The binding site on the flagellar protein FliJ from Aliikangiella poses a mixed chemical problem. Its helices display aromatic and aliphatic side chains among charged and amide groups, so a binder must cover oily surface without stranding polar atoms away from water.

Target sequence: MVRSKRLKPIKKLAQNNEKAAAKALGESLDNHKQELQKLNQLEQYRIEYLTEMEEKVKAGVSGAALQHYHQFLNKLNLAITQQKDVIQKSTEQVDINQDQWKSKHSRTKAISQVMTKIKDKEVKQKEKKESAQIDEMSTQAFIRRQNSNGLG

Starting minibinder, 90 residues: EEEEEEEEDSDDPAEVAFLKFLAELIDKLMRFNSNPDGGESSDKQQELFEIFPRAFRLFIKLLRGKDASEEDIKEAISELKELKKRIFEE

A model of the two together, with the target as the first chain:
């Protein structure tokens, strides 16, 4: 049977690995949130731009100005498409980190449960020895008292 | 140099000059996304996402235009010069 104190370094390593995985997950969640905010901003800009560009075109613009309006819209659409790809990659990274954290958390919990069971056995065995020793001392004191009552 | 003061392509209407500047900002954003560990990484991209909303709002005000005072146009030009220096200098 493995003594409970020999598991302490193993638990410490598991806890450190879990902490590192939790940190990595947290960082990937923050990055994912930031990339989502960027997409929302770009999509809002496209909506506002289309509204204003449409009004300007109806009011009349030169062919040169119209060309520049279309060039910017094309660039904005490309940026939005690119940002969606970035978000997909960040989602994949979050999923990987979440699975890693769950694995490390389960290992820490399992080691902790094993240590608790081993320590409980050690405590119960110590209590058993102490109770038996006390019973023997009480029996010996009782025997001595019975022997000395003949003096009486 | 006299070209750099207020003469940078003064033939363009203010709307077109502003739009070209916004297009340059978008090009920079796309470049940083396609080159995630190539140098001018998340710090410069974050600066662009802090600056671009202000430039874009000024551009939208200019497009709506009939309420734009000369002071508003001067402010927009000043903001453009600050943003250009910030992004293209480093």
């Amino acid at each position: 049977m493995v003594r409970s104190k020999r598991l302490k370094p193993i638990k410490k390593l598991a806890q450190n690995n879990e902490k590192a995985a939790a940190k990595a997950l947290g960082e990937s969640l923050d990055n994912h949130k930031q990339e989502l905010q960027k997409l929302n901003q770009l999509e809002q800009y496209r909506i506002e731009y289309l509204t204003e560009m449409e009004e300007k075109v109806k009011a009349g613009v030169s062919g040169a100005a119209l060309q520049h309006y279309h060039q910017f819209l094309n660039k904005l659409n490309l940026a939005i498409t690119q940002q969606k790809d970035v978000i997909q990659k960040s989602t994949e990274q979050v999923d990987i980190n979440q699975d890693q954290w769950k694995s490390k958390h389960s290992r820490t919990k399992a080691i902790s449960q094993v240590m608790t069971k081993i320590k409980d056995k050690e405590v119960k065995q110590k209590e058993k020895k102490e109770s038996a020793q006390i019973d023997e001392m009480s029996t010996q004191a009782f025997i001595r008292r019975q022997n000395s009552n003949g003096l009486g | 140099e006299e070209e750099e003061e207020e003469e940078e392509d003064s033939d363009d209407p203010a709307e077109v000059a502003f739009l070209k500047f916004l297009a340059e900002l978008i090009d920079k954003l796309m470049r940083f996304n396609s080159n995630p560990d190539g140098g001018e990484s998340s710090d410069k991209q974050q600066e662009l996402f802090e600056i671009f909303p202000r430039a874009f709002r000024l551009f939208i005000k200019l497009l709506r235009g009939k309420d734009a005072s000369e002071e508003d146009i001067k402010e927009a030009i000043s903001e453009l010069k600050e943003l250009k220096k910030r992004i293209f200098e480093e």

All structures and binding effects here are predicted by computation, not measured in a laboratory. Each mutant makes changes to the incumbent, the best binder so far.

## Mutant 1

Problem: How do p.Asn33Leu and p.Phe56Ile affect the starting design?

Solution: The predicted effect is strongly negative, and no reliable complex emerges. Originally, binder Asn33 hydrogen-bonds to target Gln82 and Gln83, while binder Phe56 rests against target Tyr45, Glu48 and Tyr49. Losing the amide, the ring or both may be responsible. The start remains the incumbent.

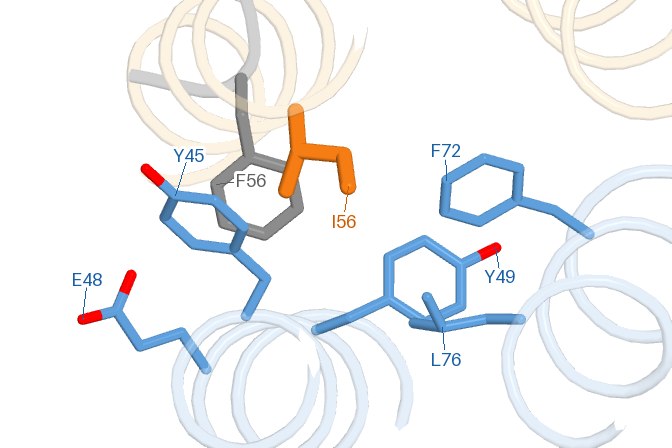
Binder p.Phe56Ile near target Tyr45, Glu48 and Tyr49, with the old side chain gray, the new one orange and target residues blue. The close-ups each come from a single predicted structure, whose polar contacts are dashed; some don't hold up in repeat predictions, and the text doesn't count them.

## Mutant 2

Problem: What follows from p.Ser34Thr, p.Phe56Val, p.Leu63Glu and p.Arg64Ser?

Solution: A large negative effect is predicted, with no dependable binding arrangement. In the incumbent, Leu63 and Arg64 both meet target Glu52, the arginine through a salt bridge. Removing that positive charge while adding an acid plausibly turns attraction into repulsion, though the lost Phe56 ring may also count.

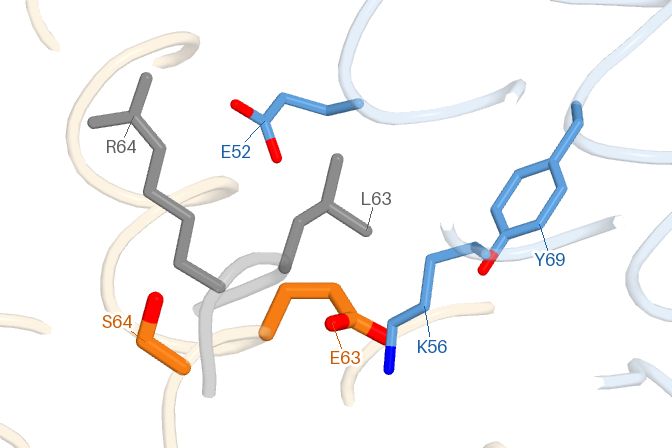
Binder p.Leu63Glu and p.Arg64Ser, overlaid on the incumbent's pose, near target Glu52, Lys56 and Tyr69.

## Mutant 3

Problem: What happens with p.Leu19Val and p.Leu22Glu?

Solution: The predicted effect is sharply negative, and the binder cannot be placed with confidence. Both original leucines touch target Phe72, and Leu19 also reaches target Tyr49, His68 and Tyr69. A shorter valine and a charged glutamate probably suit this aromatic patch poorly.

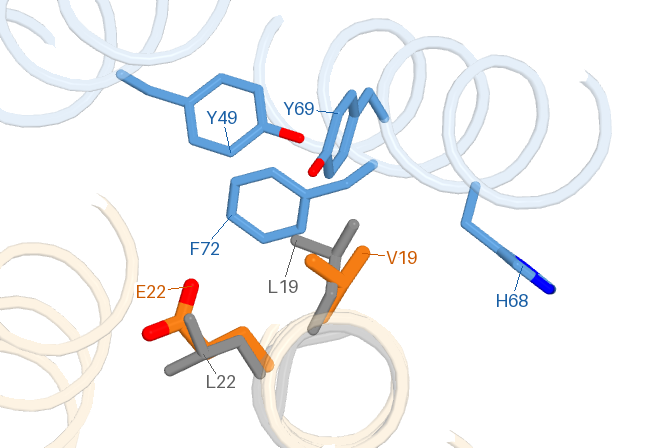
Binder p.Leu19Val and p.Leu22Glu beside target Tyr49, His68, Tyr69 and Phe72.

## Mutant 4

Problem: How do p.Glu15Arg, p.Leu22Val, p.Ile26Met and p.Phe59Leu fare together?

Solution: Their predicted effect is neutral, so the incumbent stays. Binder Arg15 puts a like charge beside target Lys56, where glutamate made a salt bridge. However, binder Met26 extends to target Leu76 and Ala79, and binder Leu59 joins Val22 against target Phe72. Broader hydrophobic contact may offset the repulsion.

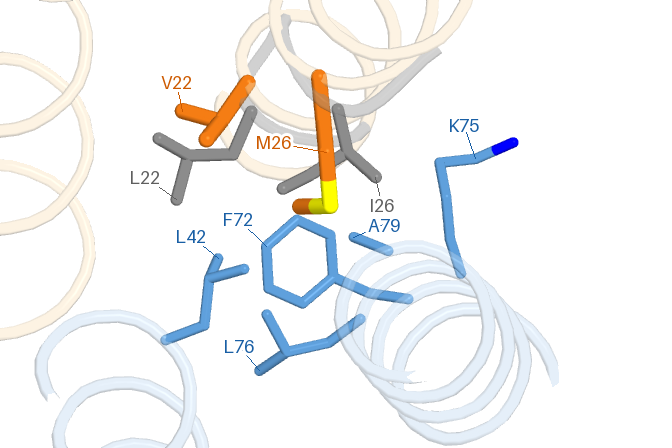
Binder p.Ile26Met and p.Leu22Val near target Phe72, Lys75, Leu76 and Ala79.

## Mutant 5

Problem: What do p.Ser42Lys and p.Gln45Arg do?

Solution: The predicted effect is positive, and both changes enter the new incumbent. Binder Gln45 only grazed target Lys38, whereas the longer arginine forms a salt bridge with target Glu35 and a hydrogen bond with target Gln83. These apparently outweigh its closeness to the positive Lys38. Binder position 42 makes no lasting contact before or after, so arginine is the likelier contributor, although it is not tested alone.

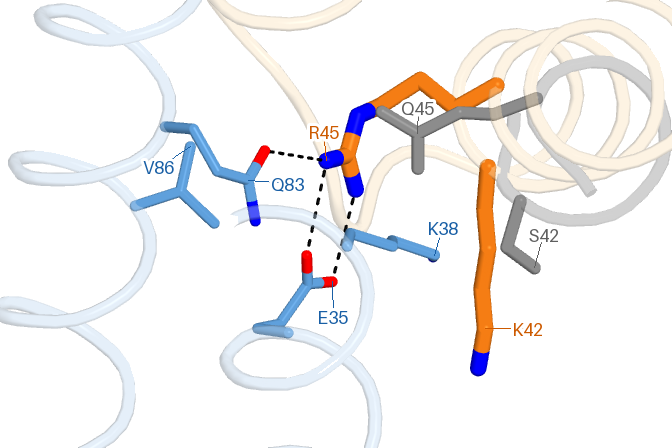
Binder p.Gln45Arg and p.Ser42Lys with target Glu35, Lys38, Gln83 and Val86.

## Mutant 6

Problem: How does the new incumbent respond to p.Leu19His and p.Phe49Leu?

Solution: The effect is predicted to be negative. Binder His19 stays among the target's rings and hydrogen-bonds to target Tyr49, but that may not repay burying a polar group. Binder Leu49 keeps contact with target Lys38 and loses target Leu42, which phenylalanine reached.

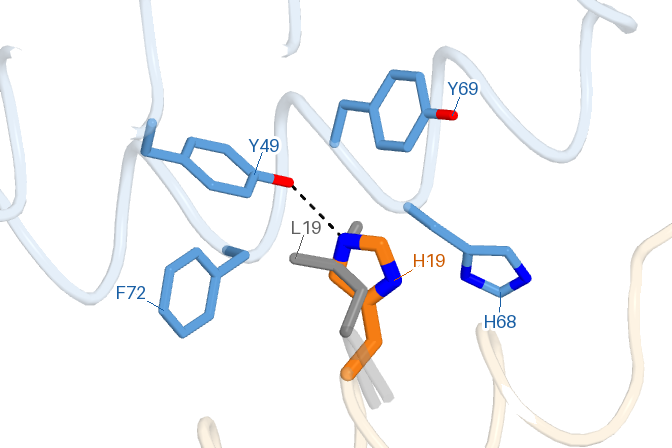
Binder p.Leu19His among target Tyr49, His68, Tyr69 and Phe72.

## Mutant 7

Problem: What comes of p.Lys20Ile, p.Leu22Asn, p.Asp27Glu and p.Arg57Gln?

Solution: This set has a negative predicted effect. Binder Ile20 still touches target His68, and binder Glu27 preserves the salt bridge to target Lys75. The likelier costs are binder Asn22, which sets a polar amide against target Phe72, and binder Gln57, which gives up a salt bridge to target Glu48.

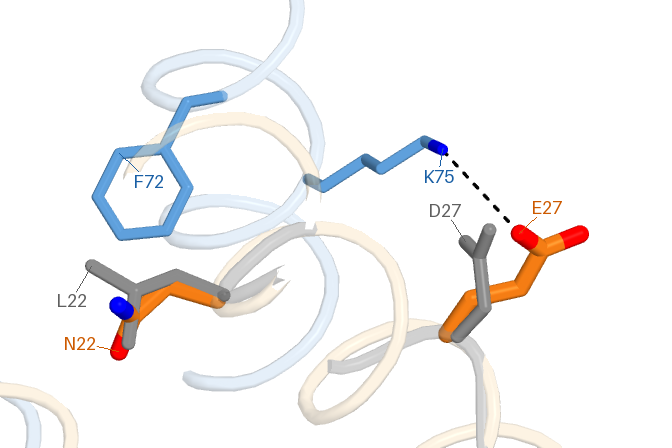
Binder p.Asp27Glu and p.Leu22Asn beside target Phe72 and Lys75.

## Mutant 8

Problem: What is the result of p.Phe49Thr with p.Phe56Ile?

Solution: The predicted effect is negative. Binder Thr49 no longer reaches target Leu42. Binder Ile56 keeps target Tyr45 and picks up Phe72, but leaves the target's Glu48 and Tyr49. These small branched side chains seem unable to span the surface that the rings covered.

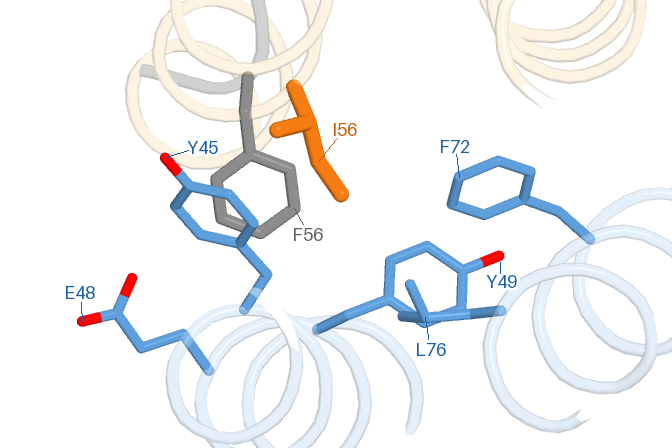
Binder p.Phe56Ile with target Tyr45, Glu48, Tyr49 and Phe72.

## Mutant 9

Problem: Where do p.Phe49Leu, p.Phe52Tyr, p.Phe56Leu and p.Leu63Phe lead?

Solution: They have a strongly negative predicted effect and yield no trustworthy complex. The incumbent's three phenylalanines together cover target Leu42, Tyr45, Tyr49 and Phe72. Because the replacements remain largely hydrophobic, shape probably matters as well as oiliness, but no single change can be blamed.

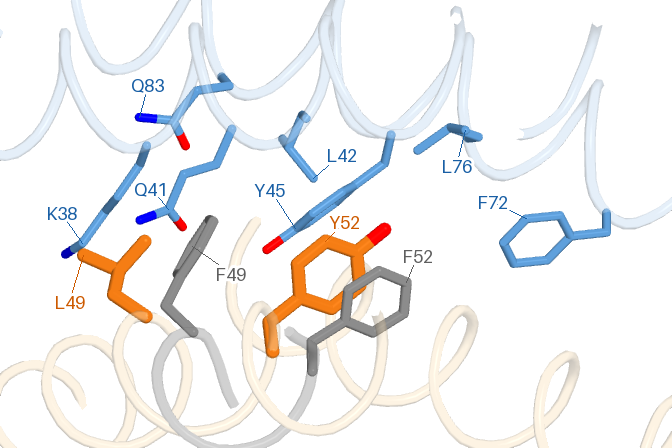
Binder p.Phe49Leu and p.Phe52Tyr, overlaid on the incumbent's pose, near target Lys38, Leu42, Tyr45 and Phe72.

## Mutant 10

Problem: How do p.Leu22Ala and p.Asp27Tyr compare with the incumbent?

Solution: The predicted effect is negative by a wide margin. Binder Ala22 still meets target Phe72, but offers only a methyl group. Binder Tyr27 merely brushes target Lys75, where aspartate formed a salt bridge. Thinner packing and the lost charge pair could both contribute.

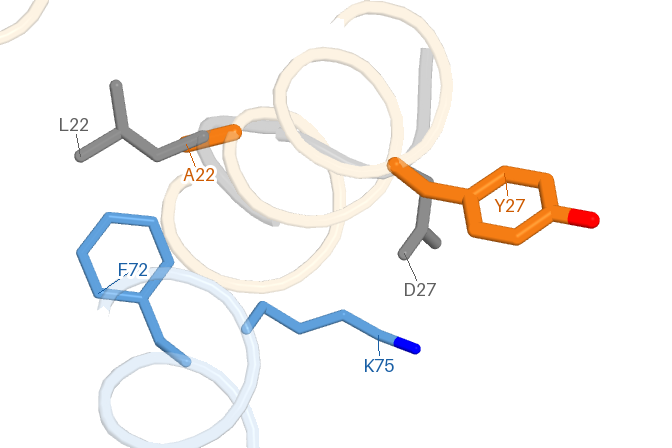
Binder p.Leu22Ala and p.Asp27Tyr near target Phe72 and Lys75.

## Mutant 11

Problem: What about p.Ala23Ile and p.Leu63Ser?

Solution: The predicted effect is neutral, and neither change is kept. Binder Ile23 settles against target Gln71, Phe72 and Lys75, a surface alanine hardly reached. Binder Ser63 exchanges leucine's packing for hydrogen bonds to target Glu52 and, through backbone, Lys56. Both changes may be tolerated, or a gain may cancel a loss.

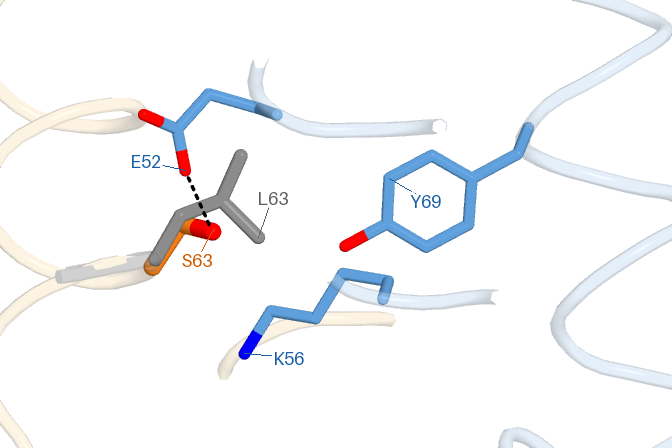
Binder p.Leu63Ser beside target Glu52, Lys56 and Tyr69.

## Mutant 12

Problem: What do p.Glu15Gln, p.Leu19Glu, p.Arg45Gln and p.Arg57Tyr produce?

Solution: A large negative effect is predicted. Binder positions 15, 45 and 57 lose their salt bridges to target Lys56, Glu35 and Glu48, respectively. Binder Glu19 hydrogen-bonds to target Tyr49, but pulling a carboxylate out of water into an aromatic patch is probably costly.

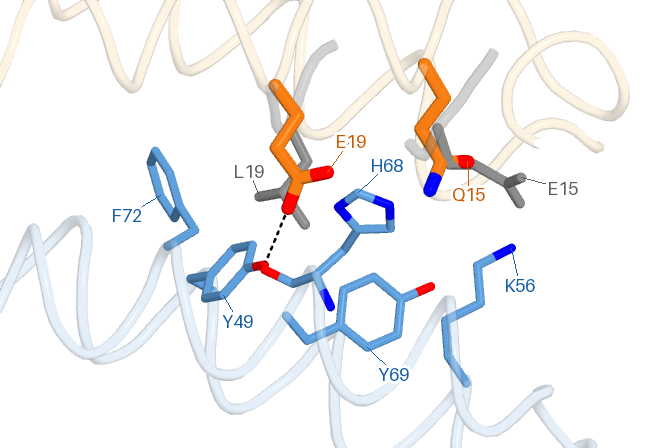
Binder p.Leu19Glu and p.Glu15Gln with target Tyr49, Lys56, Tyr69 and Phe72.

## Mutant 13

Problem: How does pairing p.Met30Leu with p.Asn33Leu turn out?

Solution: The predicted effect is neutral, leaving the incumbent in place. Binder Leu30 retains methionine's contacts with target Lys75, Leu78 and Ala79, though not Gln82. Binder Leu33 cannot keep asparagine's hydrogen bond to target Gln82, but lies against that residue and Ala79. Nonpolar contact seems an adequate substitute here.

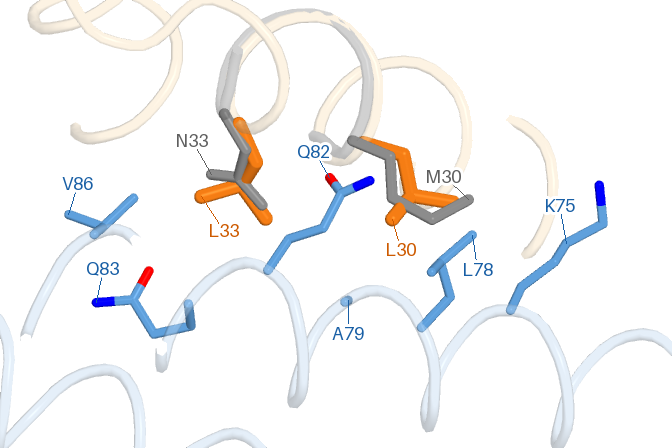
Binder p.Met30Leu and p.Asn33Leu near target Lys75, Leu78, Ala79 and Gln82.

## Mutant 14

Problem: What follows from p.Leu19Ile, p.Met30Phe, p.Pro36Arg and p.Phe59Trp?

Solution: Their predicted effect is strongly negative. Binder positions 19, 30 and 36 lose touch with target His68, Lys75 and Val86, respectively, and position 30 also leaves target Ala79. Binder Trp59 still meets target Tyr49. Altered branching and bulkier rings may fit poorly, but the contacts single out no cause.

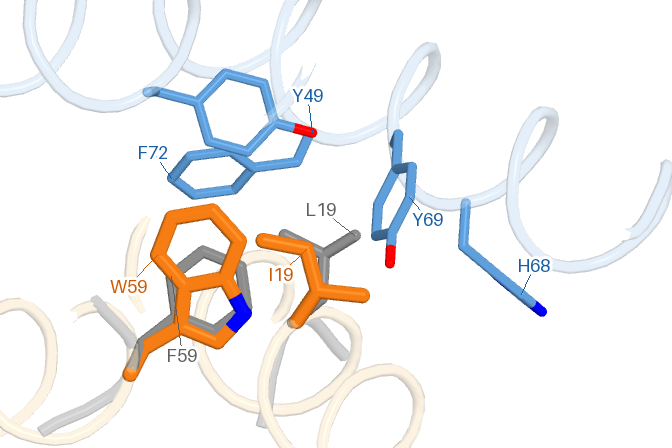
Binder p.Leu19Ile and p.Phe59Trp among target Tyr49, His68, Tyr69 and Phe72.

## Mutant 15

Problem: What happens with p.Asp27Val and p.Asn33Met?

Solution: The pair has a negative predicted effect. Binder Val27 touches target Lys75 but cannot pair with its charge. Binder Met33 trades a hydrogen bond for packing along target Gln82, Gln83 and Val86. Since mutant 13 tolerates a nonpolar residue at position 33, the missing salt bridge is the more plausible cause.

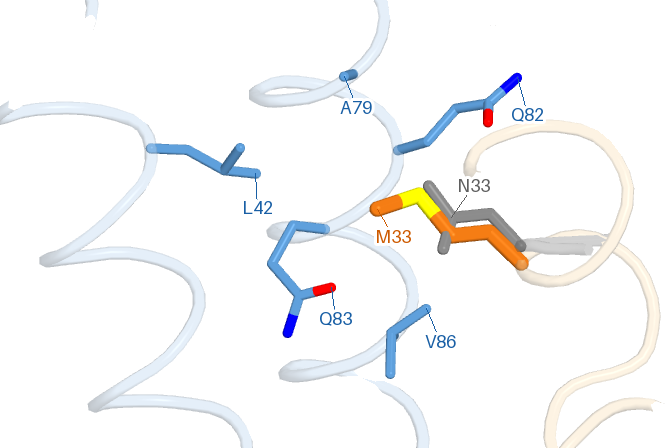
Binder p.Asn33Met beside target Gln82, Gln83 and Val86.

## Mutant 16

Problem: How do p.Asp12Glu, p.Ser34Glu, p.Gly38Ala and p.Pro53Phe fare?

Solution: The predicted effect is positive, and this mutant becomes the incumbent. Binder Pro53 touched only target Tyr45, while phenylalanine also covers the target's Lys38, Gln41 and Leu42. Replacing proline may steady the binder's second helix too. Binder loop residues Glu12 and Ala38 make no persistent contact, and binder Glu34 just skims target Gln82. The new ring is thus the likeliest explanation, though no mutant isolates it.

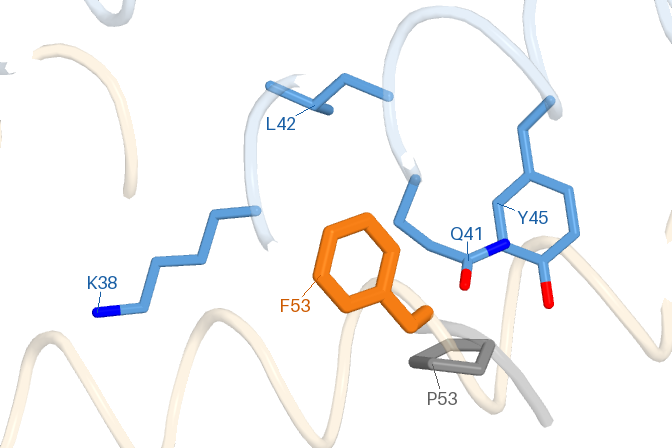
Binder p.Pro53Phe with target Lys38, Gln41, Leu42 and Tyr45.

## The resulting design

Mutant 16 is the best design overall and is predicted to improve on the start. It carries p.Ser42Lys and p.Gln45Arg from mutant 5, plus p.Asp12Glu, p.Ser34Glu, p.Gly38Ala and p.Pro53Phe.

Final sequence: EEEEEEEEDSDEPAEVAFLKFLAELIDKLMRFNENPDAGESKDKRQELFEIFFRAFRLFIKLLRGKDASEEDIKEAISELKELKKRIFEE

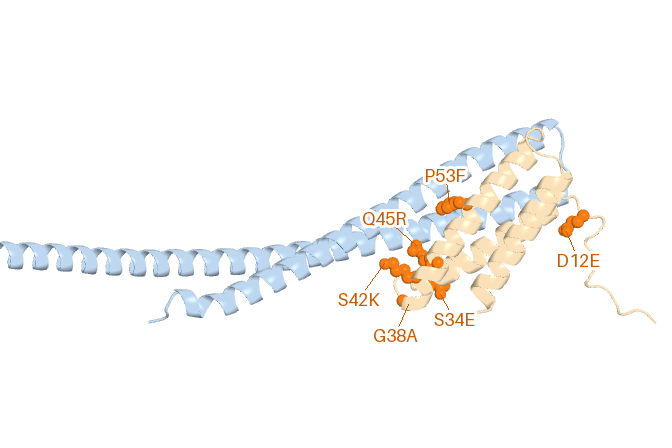
The final complex, with the target pale blue, the binder pale orange and side chains that differ from the start as orange spheres.

## What does this target want?

The predictions favor a hydrophobic center bordered by complementary charges, although every mutant combines changes, so preferences at single positions are inferred.

On the binder's first helix, they favor aliphatic side chains at 19, 22 and 26 around target Phe72, especially leucine at 19. On the second, they favor phenylalanines at 49, 52, 53 and 56, covering target Leu42, Tyr45, Tyr49 and Phe72. At the edges, they favor an acid at binder position 27 for target Lys75 and arginine at binder position 45 for target Glu35 and Gln83. The best design also keeps binder Glu15 paired with target Lys56, and binder Arg64 with target Glu48 and Glu52.

Binder positions 23, 30, 33 and 63 appear to allow some variation. The predictions disfavor designs that put polar or charged residues at 19 or 22, shrink the rings at 49 or 56, or remove the negative charge at 27. A new hydrogen bond within the aromatic patch seems a poor exchange for well-fitted hydrophobic contact.